# Changing an antibody Fv against a Bacteroides fragilis HTH domain-containing protein

Target: MKTLDRIRKIVQLHKLIQTERTGSSKKLSFSLNLSQRTVQLYLDELRDMGAEVLYDQIRCTYYYKNRFDIEFHLSIVVEEKNK

Starting Fv, numbered sequentially along each chain: VH: EVQLQESGPSLVKPSQTLSLTCSVTGDSSTRGPWSWIRKFPGNKLEYMGYIYFSGSTYYHPSLKSRISITRDTSKNQHYLQLSSVTTEDTATYYCANYRGNYWGEGTLVTVSA VL: DIVLTQSPATLSVTPGDSVSLSCRASQSVDIALHWYQQKSHESPRLLIKYADDLASGIPSRFSGSGSGTDFTLSINSVETEDFGMYFCQQRQTDPYTFGGGTKLEIK

The two are predicted to dock like this:
């Protein structure tokens, strides 16, 4: 499912930013199997949600200036209809 | 679709505080960050700063002692205050979203005695 | 601050010509380089985001390229509506900065 994969990649990006282990957007593109443009658009989506995402040129990593966390909960229920 | 509109006085005296309001209307799914940019005579653009949904701000270092960007999320407005203005602050002031795909019409603010 | 140097400062062309505008950064901005058009008495209009991604509603005669420090905006077959100022902007490293602009004018 393309939507679930996108969410998964955004959560992965979020975790890398939280731990300050991203590298540049080029390195992120390899790590996430995304284009650099998609990585940048995902960073903008995080900013839209209120994440203060900055880039540290010396440490070569994106990081959050604020306390920002994503909690994602998905439950899929499959039930048989009628006996 | 988002629409932005600047409002405030067009003439400010030196040493006073320049105060502008940006009103955001239309599709409200965009929550910022929100930016203030100014264009000086001679076509030089300066990115003054921006404000995140959280209220956290970033200011151009040259303005840090004089600038304040604030917001009122209930009114869909954000504000620029620039204190101790001089004639060098004469410019057209724009508000825009962080991504730069929505801009206000701009408002010319002249600083003169 | 990252300085963006745009060249040429002025470009005089006849409609139908194809042109390229340069933006060079003092240090790497990755692909976080955006292009704006500003016509007289109008607000800036986003043309290209992230070096090569055409913004919504922008004609395909506009294109962008580059990464790191050297970027180009290309206009294939300039139309009369294209005359005006063009600015590059970096949003990789705070504070965000604009280039000095290129004026595209009719010859």
């Amino acid at each position: 499912m393309k939507t679930l994969d996108r969410i998964r990649k955004i959560v992965q990006l979020h975790k890398l930013i939280q731990t300050e282990r991203t590298g540049s957007s080029k390195k992120l593109s390899f790590s996430l199997n995304l284009s650099q443009r998609t990585v940048q658009l995902y960073l903008d989506e995080l900013r839209d949600m209120g994440a203060e995402v900055l880039y540290d040129q010396i440490r070569c990593t994106y990081y959050y200036k604020n306390r920002f966390d994503i909690e994602f909960h998905l439950s899929i229920v499959v039930e048989e209809k009628n006996k | 679709e988002v629409q932005l509109q600047e409002s405030g006085p067009s003439l400010v005296k030196p040493s006073q505080t320049l105060s502008l309001t940006c009103s955001v209307t239309g599709d409200s799914s965009t929550r910022g960050p929100w930016s203030w940019i100014r264009k000086f005579p001679g076509n030089k653009l300066e990115y003054m700063g921006y404000i995140y949904f959280s209220g956290s701000t970033y200011y151009h270092p040259s303005l840090k002692s004089r600038i304040s960007i604030t917001r009122d999320t209930s009114k869909n407005q954000h504000y620029l205050q620039l204190s101790s203005v001089t004639t060098e602050d004469t410019a057209t002031y724009y508000c825009a979203n962080y991504r730069g795909n929505y801009w206000g019409e701009g408002t010319l603010v002249t600083v003169s005695a | 601050d990252i300085v963006l140097t745009q060249s040429p400062a002025t470009l005089s062309v006849t409609p139908g010509d194809s042109v390229s505008l340069s933006c060079r950064a003092s240090q790497s901005v990755d692909i976080a380089l955006h292009w704006y058009q500003q016509k007289s008495h109008e607000s800036p209009r986003l043309l290209i985001k992230y070096a090569d991604d055409l913004a919504s509603g922008i004609p395909s005669r506009f294109s962008g390229s580059g990464s790191g420090t050297d970027f180009t905006l290309s206009i294939n077959s300039v139309e009369t509506e294209d005359f005006g100022m063009y600015f590059c902007q970096q949003r990789q490293t705070d504070p965000y900065t604009f280039g000095g602009g290129t004026k595209l004018e009719i010859k």

All structures and binding changes here came from computational prediction, not measurement.

## Trial 1: heavy-chain G32→Y and P33→R, light-chain Q92→G

Heavy-chain G32 grazed target D48, and P33 packed against target R47. Light-chain Q92 lay against target Y55 and hydrogen-bonded to Y62.

The changes were notable for greatly impairing predicted binding. No reliable pose emerged to explain why, and the starting design remained the template.

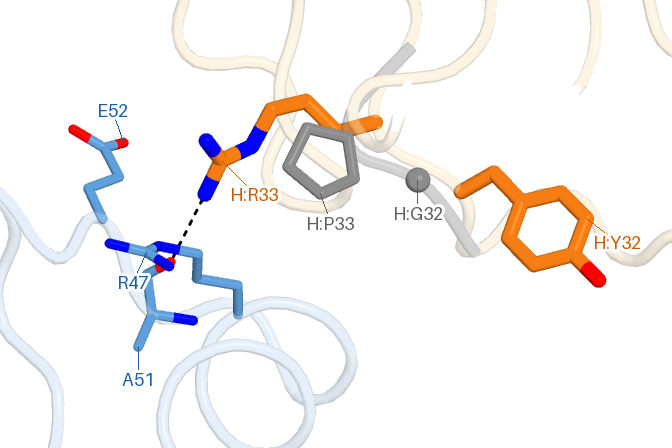
Heavy-chain P33→R and G32→Y with target R47, A51 and E52 (old side chains gray, new orange, target residues blue). Only one of the repeated predictions is pictured each time, with dashes for its possible hydrogen bonds; only those that persist from model to model count as bonds in the text.

## Trial 2: light-chain I31→L, Q92→G and D94→V

Light-chain I31 packed against target Q36 and Q40, Q92 met target Y55 and Y62, and D94 had no steady partner.

Predicted binding improved, and this design became the template. Light-chain L31 kept Q36, G92 brushed Y55, and V94 brushed target L54. Heavy-chain Y50 and Y52 gained hydrogen bonds to target E52 and the A51 backbone, respectively. Trimming the light-chain CDR3 side chains may have let the heavy chain settle closer.

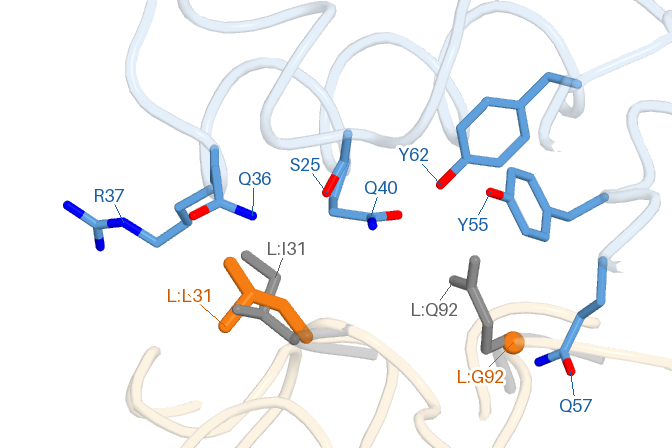
Light-chain I31→L and Q92→G with target Q36, Q40, Y55 and Y62.

## Trial 3: heavy-chain P33→Q and S56→Q, light-chain D30→Y

Heavy-chain P33 rested on target R47, and S56 hydrogen-bonded to target E52. Light-chain D30 hydrogen-bonded to target S25 and Q36.

The model indicated that these changes strongly disfavored complex formation. The pose was uncertain, though larger side chains may have disrupted the short polar links.

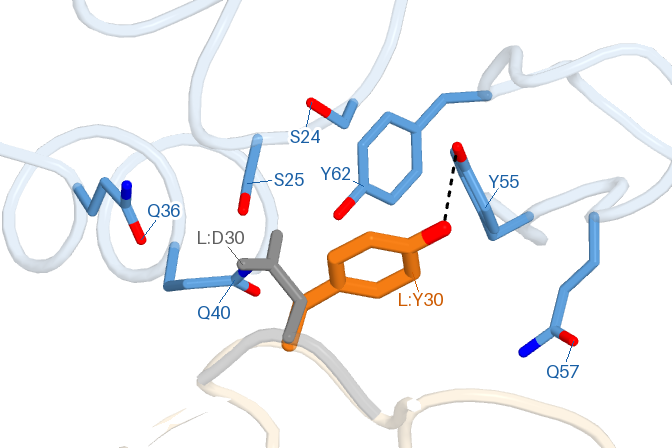
Light-chain D30→Y with target S25 and Q36.

## Trial 4: light-chain D53→S, G92→K and Y96→I

Light-chain D53 formed a salt bridge with target R37, while G92 and Y96 grazed target Y55 and L54, respectively.

This binder was predicted to fall far short of the template. Light-chain S53 lost the salt bridge, K92 packed against Y55, and I96 had no steady contact. The heavy-chain bonds gained in trial 2 disappeared, apparently outweighing new light-chain links to target Q57 and D44.

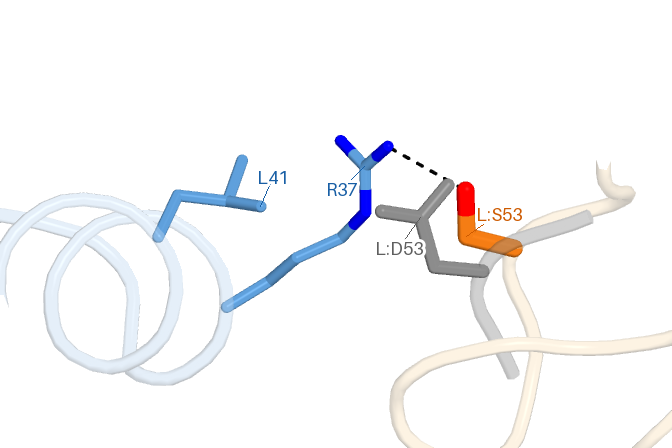
Light-chain D53→S with target R37 and L41.

## Trial 5: heavy-chain Y98→F, light-chain L31→F and T93→S

Heavy-chain Y98 hydrogen-bonded to target R47. Light-chain L31 packed against target Q36, and T93 hydrogen-bonded to target Q57.

Though chemically modest, the changes sharply impaired predicted binding. Without a dependable pose, the cause remained unresolved.

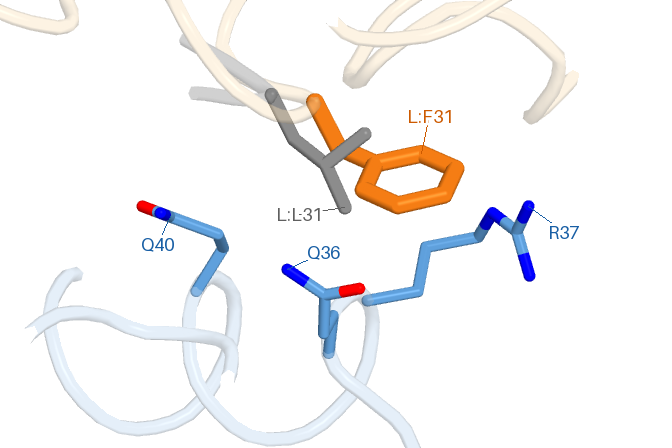
Light-chain L31→F with target Q36, R37 and Q40.

## Trial 6: heavy-chain Y50→R, Y52→D and F53→T

In heavy-chain CDR2, Y50 hydrogen-bonded to target E52, Y52 covered target R47 and G50 through E52, and F53 lay against G50.

Predicted binding weakened greatly. Heavy-chain R50 formed a salt bridge with E52 and T53 bonded to the target D48 backbone, but D52 touched only G50. The new polar links probably could not replace broad aromatic packing.

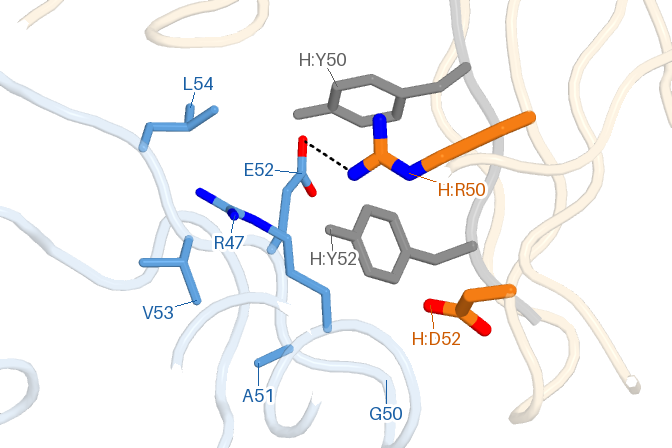
Heavy-chain Y52→D and Y50→R with target R47, G50, A51 and E52.

## Trial 7: heavy-chain P33→V, light-chain L31→D and T93→S

Heavy-chain P33 contacted target R47, while light-chain L31 and T93 met target Q36 and Q57, respectively.

Complex formation was computed to be strongly disfavored, and the binder could not be placed reliably. As in trial 5, light-chain positions 31 and 93 changed together, so their effects could not be separated.

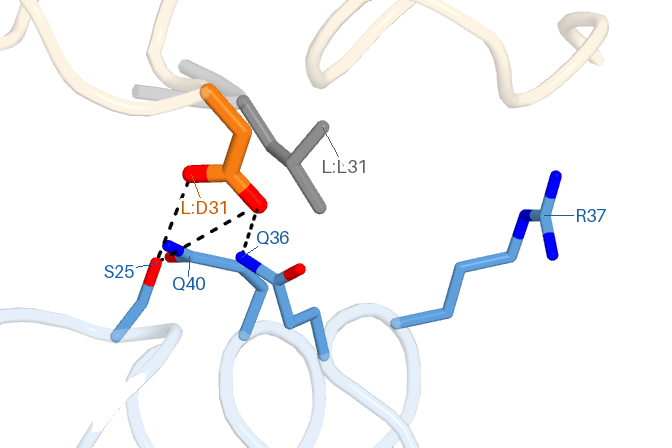
Light-chain L31→D with target S25, Q36 and Q40.

## Trial 8: light-chain D30→Y, D52→Y and D53→E

Light-chain D30 hydrogen-bonded to target S25 and Q36. Light-chain D52 grazed target R37, the salt-bridge partner of D53.

This variant underperformed the template in predicted binding. Light-chain E53 kept the bridge and Y52 packed against R37, but Y30 traded its hydrogen bonds for packing on target S24 and K26. That trade, with lost heavy-chain contacts to target R47, plausibly explained the decline.

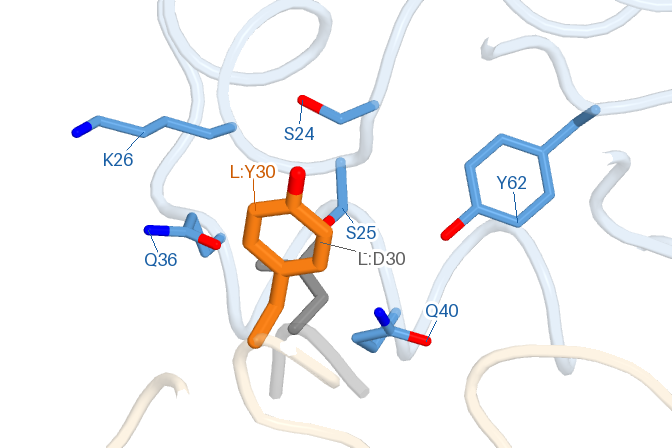
Light-chain D30→Y with target S24, S25, K26 and Q36.

## Trial 9: heavy-chain G32→Y and P33→R, light-chain A32→N

Heavy-chain G32 skimmed target D48, and P33 packed against target R47. Light-chain A32 had no steady partner.

The combination was notable for improving predicted binding, and it became the template. Heavy-chain Y32 packed against D48, R33 hydrogen-bonded to the target A51 backbone, and light-chain N32 hydrogen-bonded to target Y62. Longer side chains apparently reached unused partners, offsetting lost heavy-chain bonds to target E52 and K65. The same heavy-chain pair had fared badly in trial 1, so its effect seemed to depend on the light chain.

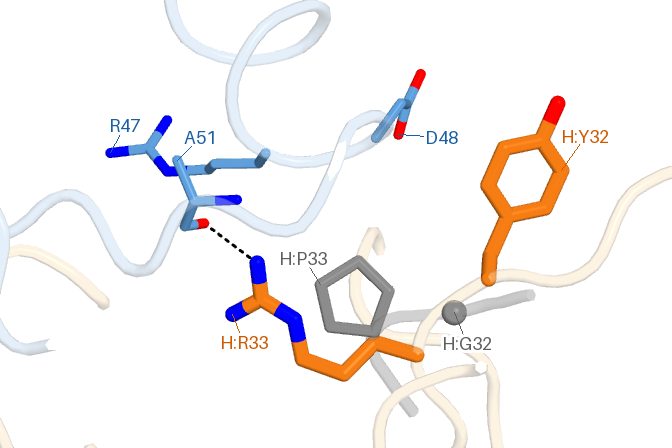
Heavy-chain P33→R and G32→Y with target R47, D48 and A51.

## Trial 10: heavy-chain Y32→S and R99→F, light-chain N32→G

Heavy-chain Y32 packed against target D48, with which R99 formed a salt bridge. Light-chain N32 hydrogen-bonded to target Y62.

Predicted binding weakened sharply, with no trustworthy pose. Phenylalanine could not offer the acidic target helix a countercharge, one possible cause among several.

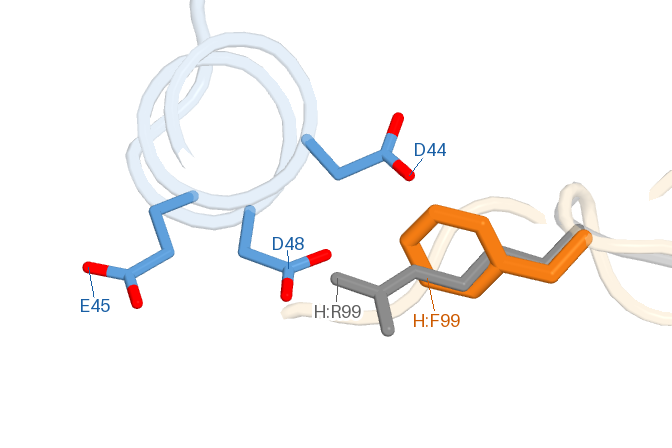
Heavy-chain R99→F with target D44, E45 and D48.

## Trial 11: heavy-chain Y50→F, light-chain S28→F and N32→D

Heavy-chain Y50 hydrogen-bonded to target E52. Light-chain S28 brushed target Y55 and Q57, and N32 bonded to target Y62.

The prediction strongly disfavored complex formation and left the pose unresolved. Removing the hydroxyl that bound E52 may have contributed.

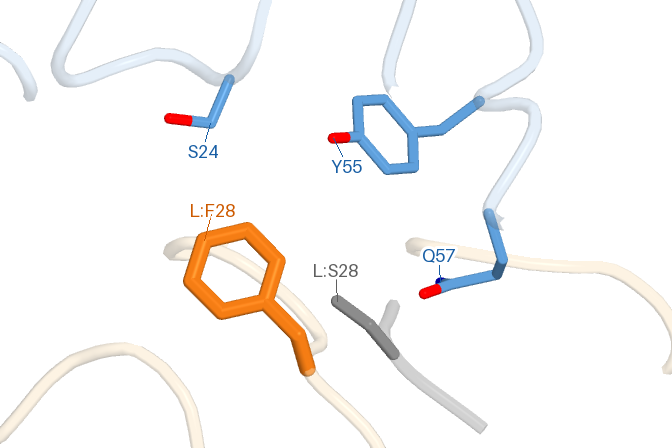
Light-chain S28→F with target S24, Y55 and Q57.

## Trial 12: heavy-chain R31→L, Y52→F and Y98→F

Heavy-chain R31 had no steady partner. Heavy-chain Y52 packed along target G50 through E52 and hydrogen-bonded to the backbone there, while Y98 bonded to target R47.

This binder was predicted to outperform the template and replaced it. Heavy-chain F52 packed against target D48 and G50, while L31 and F98 made no steady contact. The contacts did not explain the gain, but both hydroxyls were evidently dispensable here.

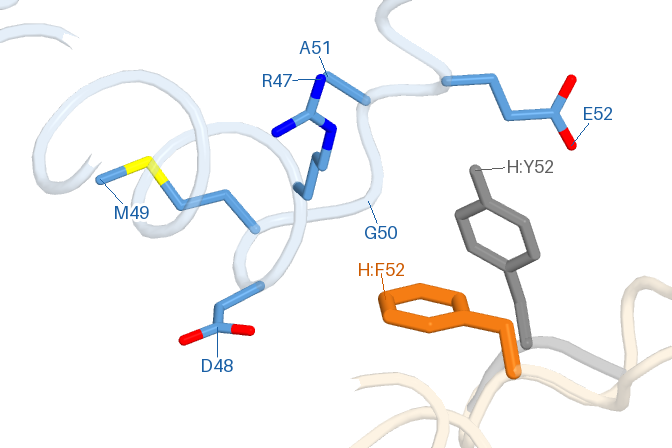
Heavy-chain Y52→F with target D48, G50, A51 and E52.

## Trial 13: heavy-chain R33→K, light-chain D53→A and V94→T

Heavy-chain R33 hydrogen-bonded to the backbone of target R47 and A51. Light-chain D53 paired with target R37, and V94 packed against target L54.

The set was instructive because it severely impaired predicted binding. Light-chain T94 gained a bond to target K65, but A53 lost the salt bridge, and heavy-chain K33 only grazed R47 and A51. Lysine probably could not span backbone carbonyls as arginine's guanidinium had.

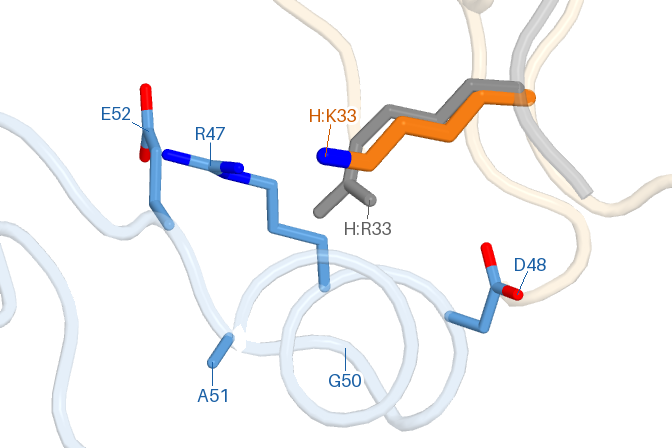
Heavy-chain R33→K with target R47 and A51.

## Trial 14: light-chain D53→S, G92→S and Y96→W

Light-chain D53 paired with target R37, G92 made a backbone-to-backbone hydrogen bond with target Y55, and Y96 packed against target L54.

Predicted binding weakened. Light-chain S92 preserved the backbone bond, but S53 and W96 only brushed their partners, suggesting that lost charge pairing and looser packing were responsible.

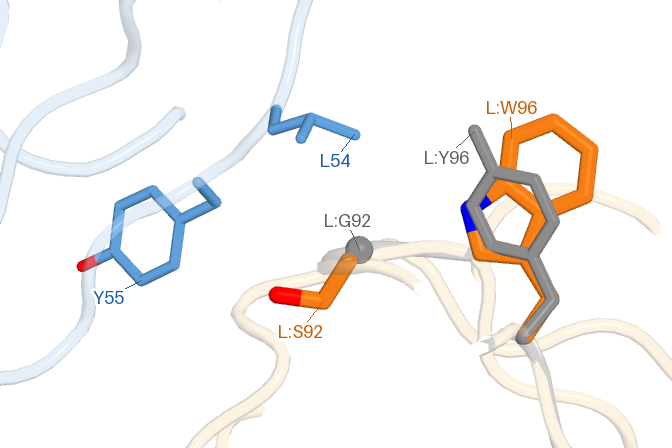
Light-chain G92→S and Y96→W with target L54 and Y55.

## Trial 15: heavy-chain Y32→S and R33→P, light-chain D53→E

Heavy-chain Y32 lay against target D48, R33 bound the target backbone at R47 and A51, and light-chain D53 paired with target R37.

The changes were expected to disfavor complex formation strongly. Heavy-chain S32 lost its contact, and P33, unable to donate hydrogen bonds, merely grazed R47. Unlike in trial 8, light-chain E53 formed no salt bridge. These losses probably compounded.

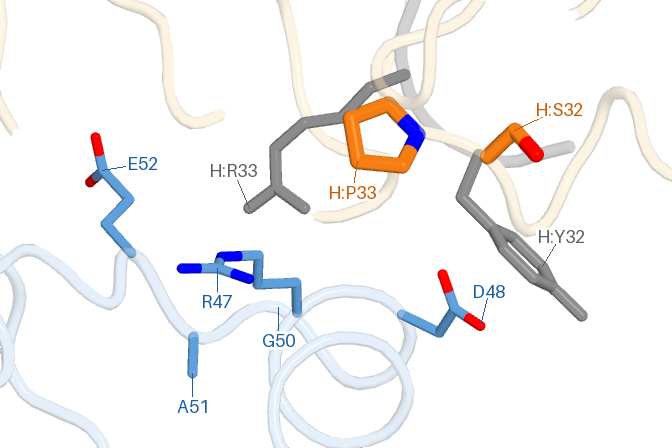
Heavy-chain R33→P and Y32→S with target R47, D48 and A51.

## Trial 16: light-chain S28→D, D30→T and G92→E

Light-chain S28 skimmed target Y55 and Q57, D30 hydrogen-bonded to target S25 and Y62, and G92 bound the Y55 backbone.

This binder fell far below the template in predicted binding, and its pose shifted. Light-chain D28 grazed target K26, T30 held only S25, and E92 bonded to Y62 instead of Y55. Heavy-chain R33 lost its backbone bonds and approached target R47, probably adding charge repulsion.

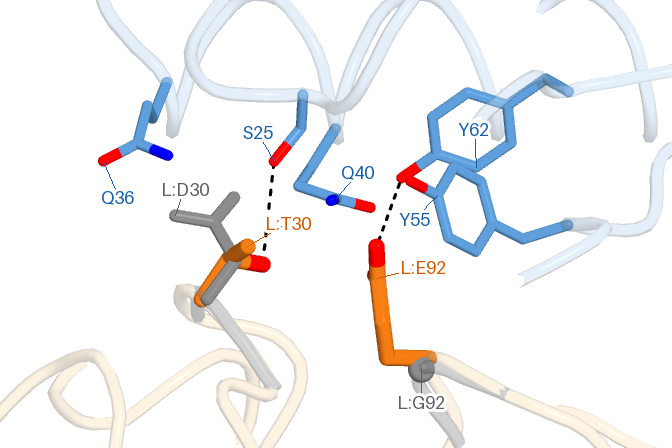
Light-chain D30→T and G92→E with target S25, Y55 and Y62, the old binder overlaid on the new pose.

## The final design

The best design came from trial 12, with a confidently modelled interface and far better predicted binding than the start. It carried heavy-chain R31→L, G32→Y, P33→R, Y52→F and Y98→F, and light-chain I31→L, A32→N, Q92→G and D94→V.

Final sequence: VH: EVQLQESGPSLVKPSQTLSLTCSVTGDSSTLYRWSWIRKFPGNKLEYMGYIFFSGSTYYHPSLKSRISITRDTSKNQHYLQLSSVTTEDTATYYCANFRGNYWGEGTLVTVSA VL: DIVLTQSPATLSVTPGDSVSLSCRASQSVDLNLHWYQQKSHESPRLLIKYADDLASGIPSRFSGSGSGTDFTLSINSVETEDFGMYFCQQRGTVPYTFGGGTKLEIK

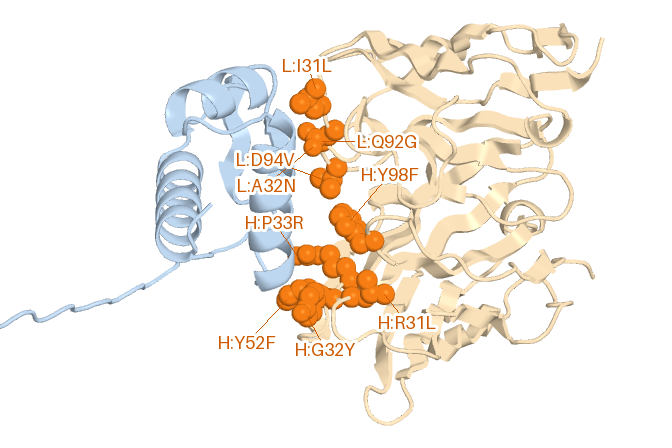
The final complex, with the target pale blue, the binder pale orange and side chains differing from the start as orange spheres.

## What the target wants from a binder

Because changes came in groups, these preferences were inferences. On the heavy chain, the predictions favored R99 against acidic target D44 and D48, R33 against the target R47 and A51 backbone, aromatic rings at 32 and 52 over target D48, and the Y50 hydroxyl toward target E52.

On the light chain, they favored D30 and N32 as polar partners for target Y62, with D30 also holding S25, and D53 opposite target R37. Light-chain L31 packed against target S25 and Q36, while V94 and Y96 covered hydrophobic target L54. Light-chain G92 sat backbone to backbone with target Y55, and the untested light-chain Y50 bonded to target D44 and R47.

The predictions argued against replacing light-chain D30 or D53, placing long charged side chains at light-chain 92, or exchanging the heavy-chain CDR2 rings for polar residues. Even like-for-like charges, such as lysine at heavy-chain 33, did not reliably preserve the modelled contacts.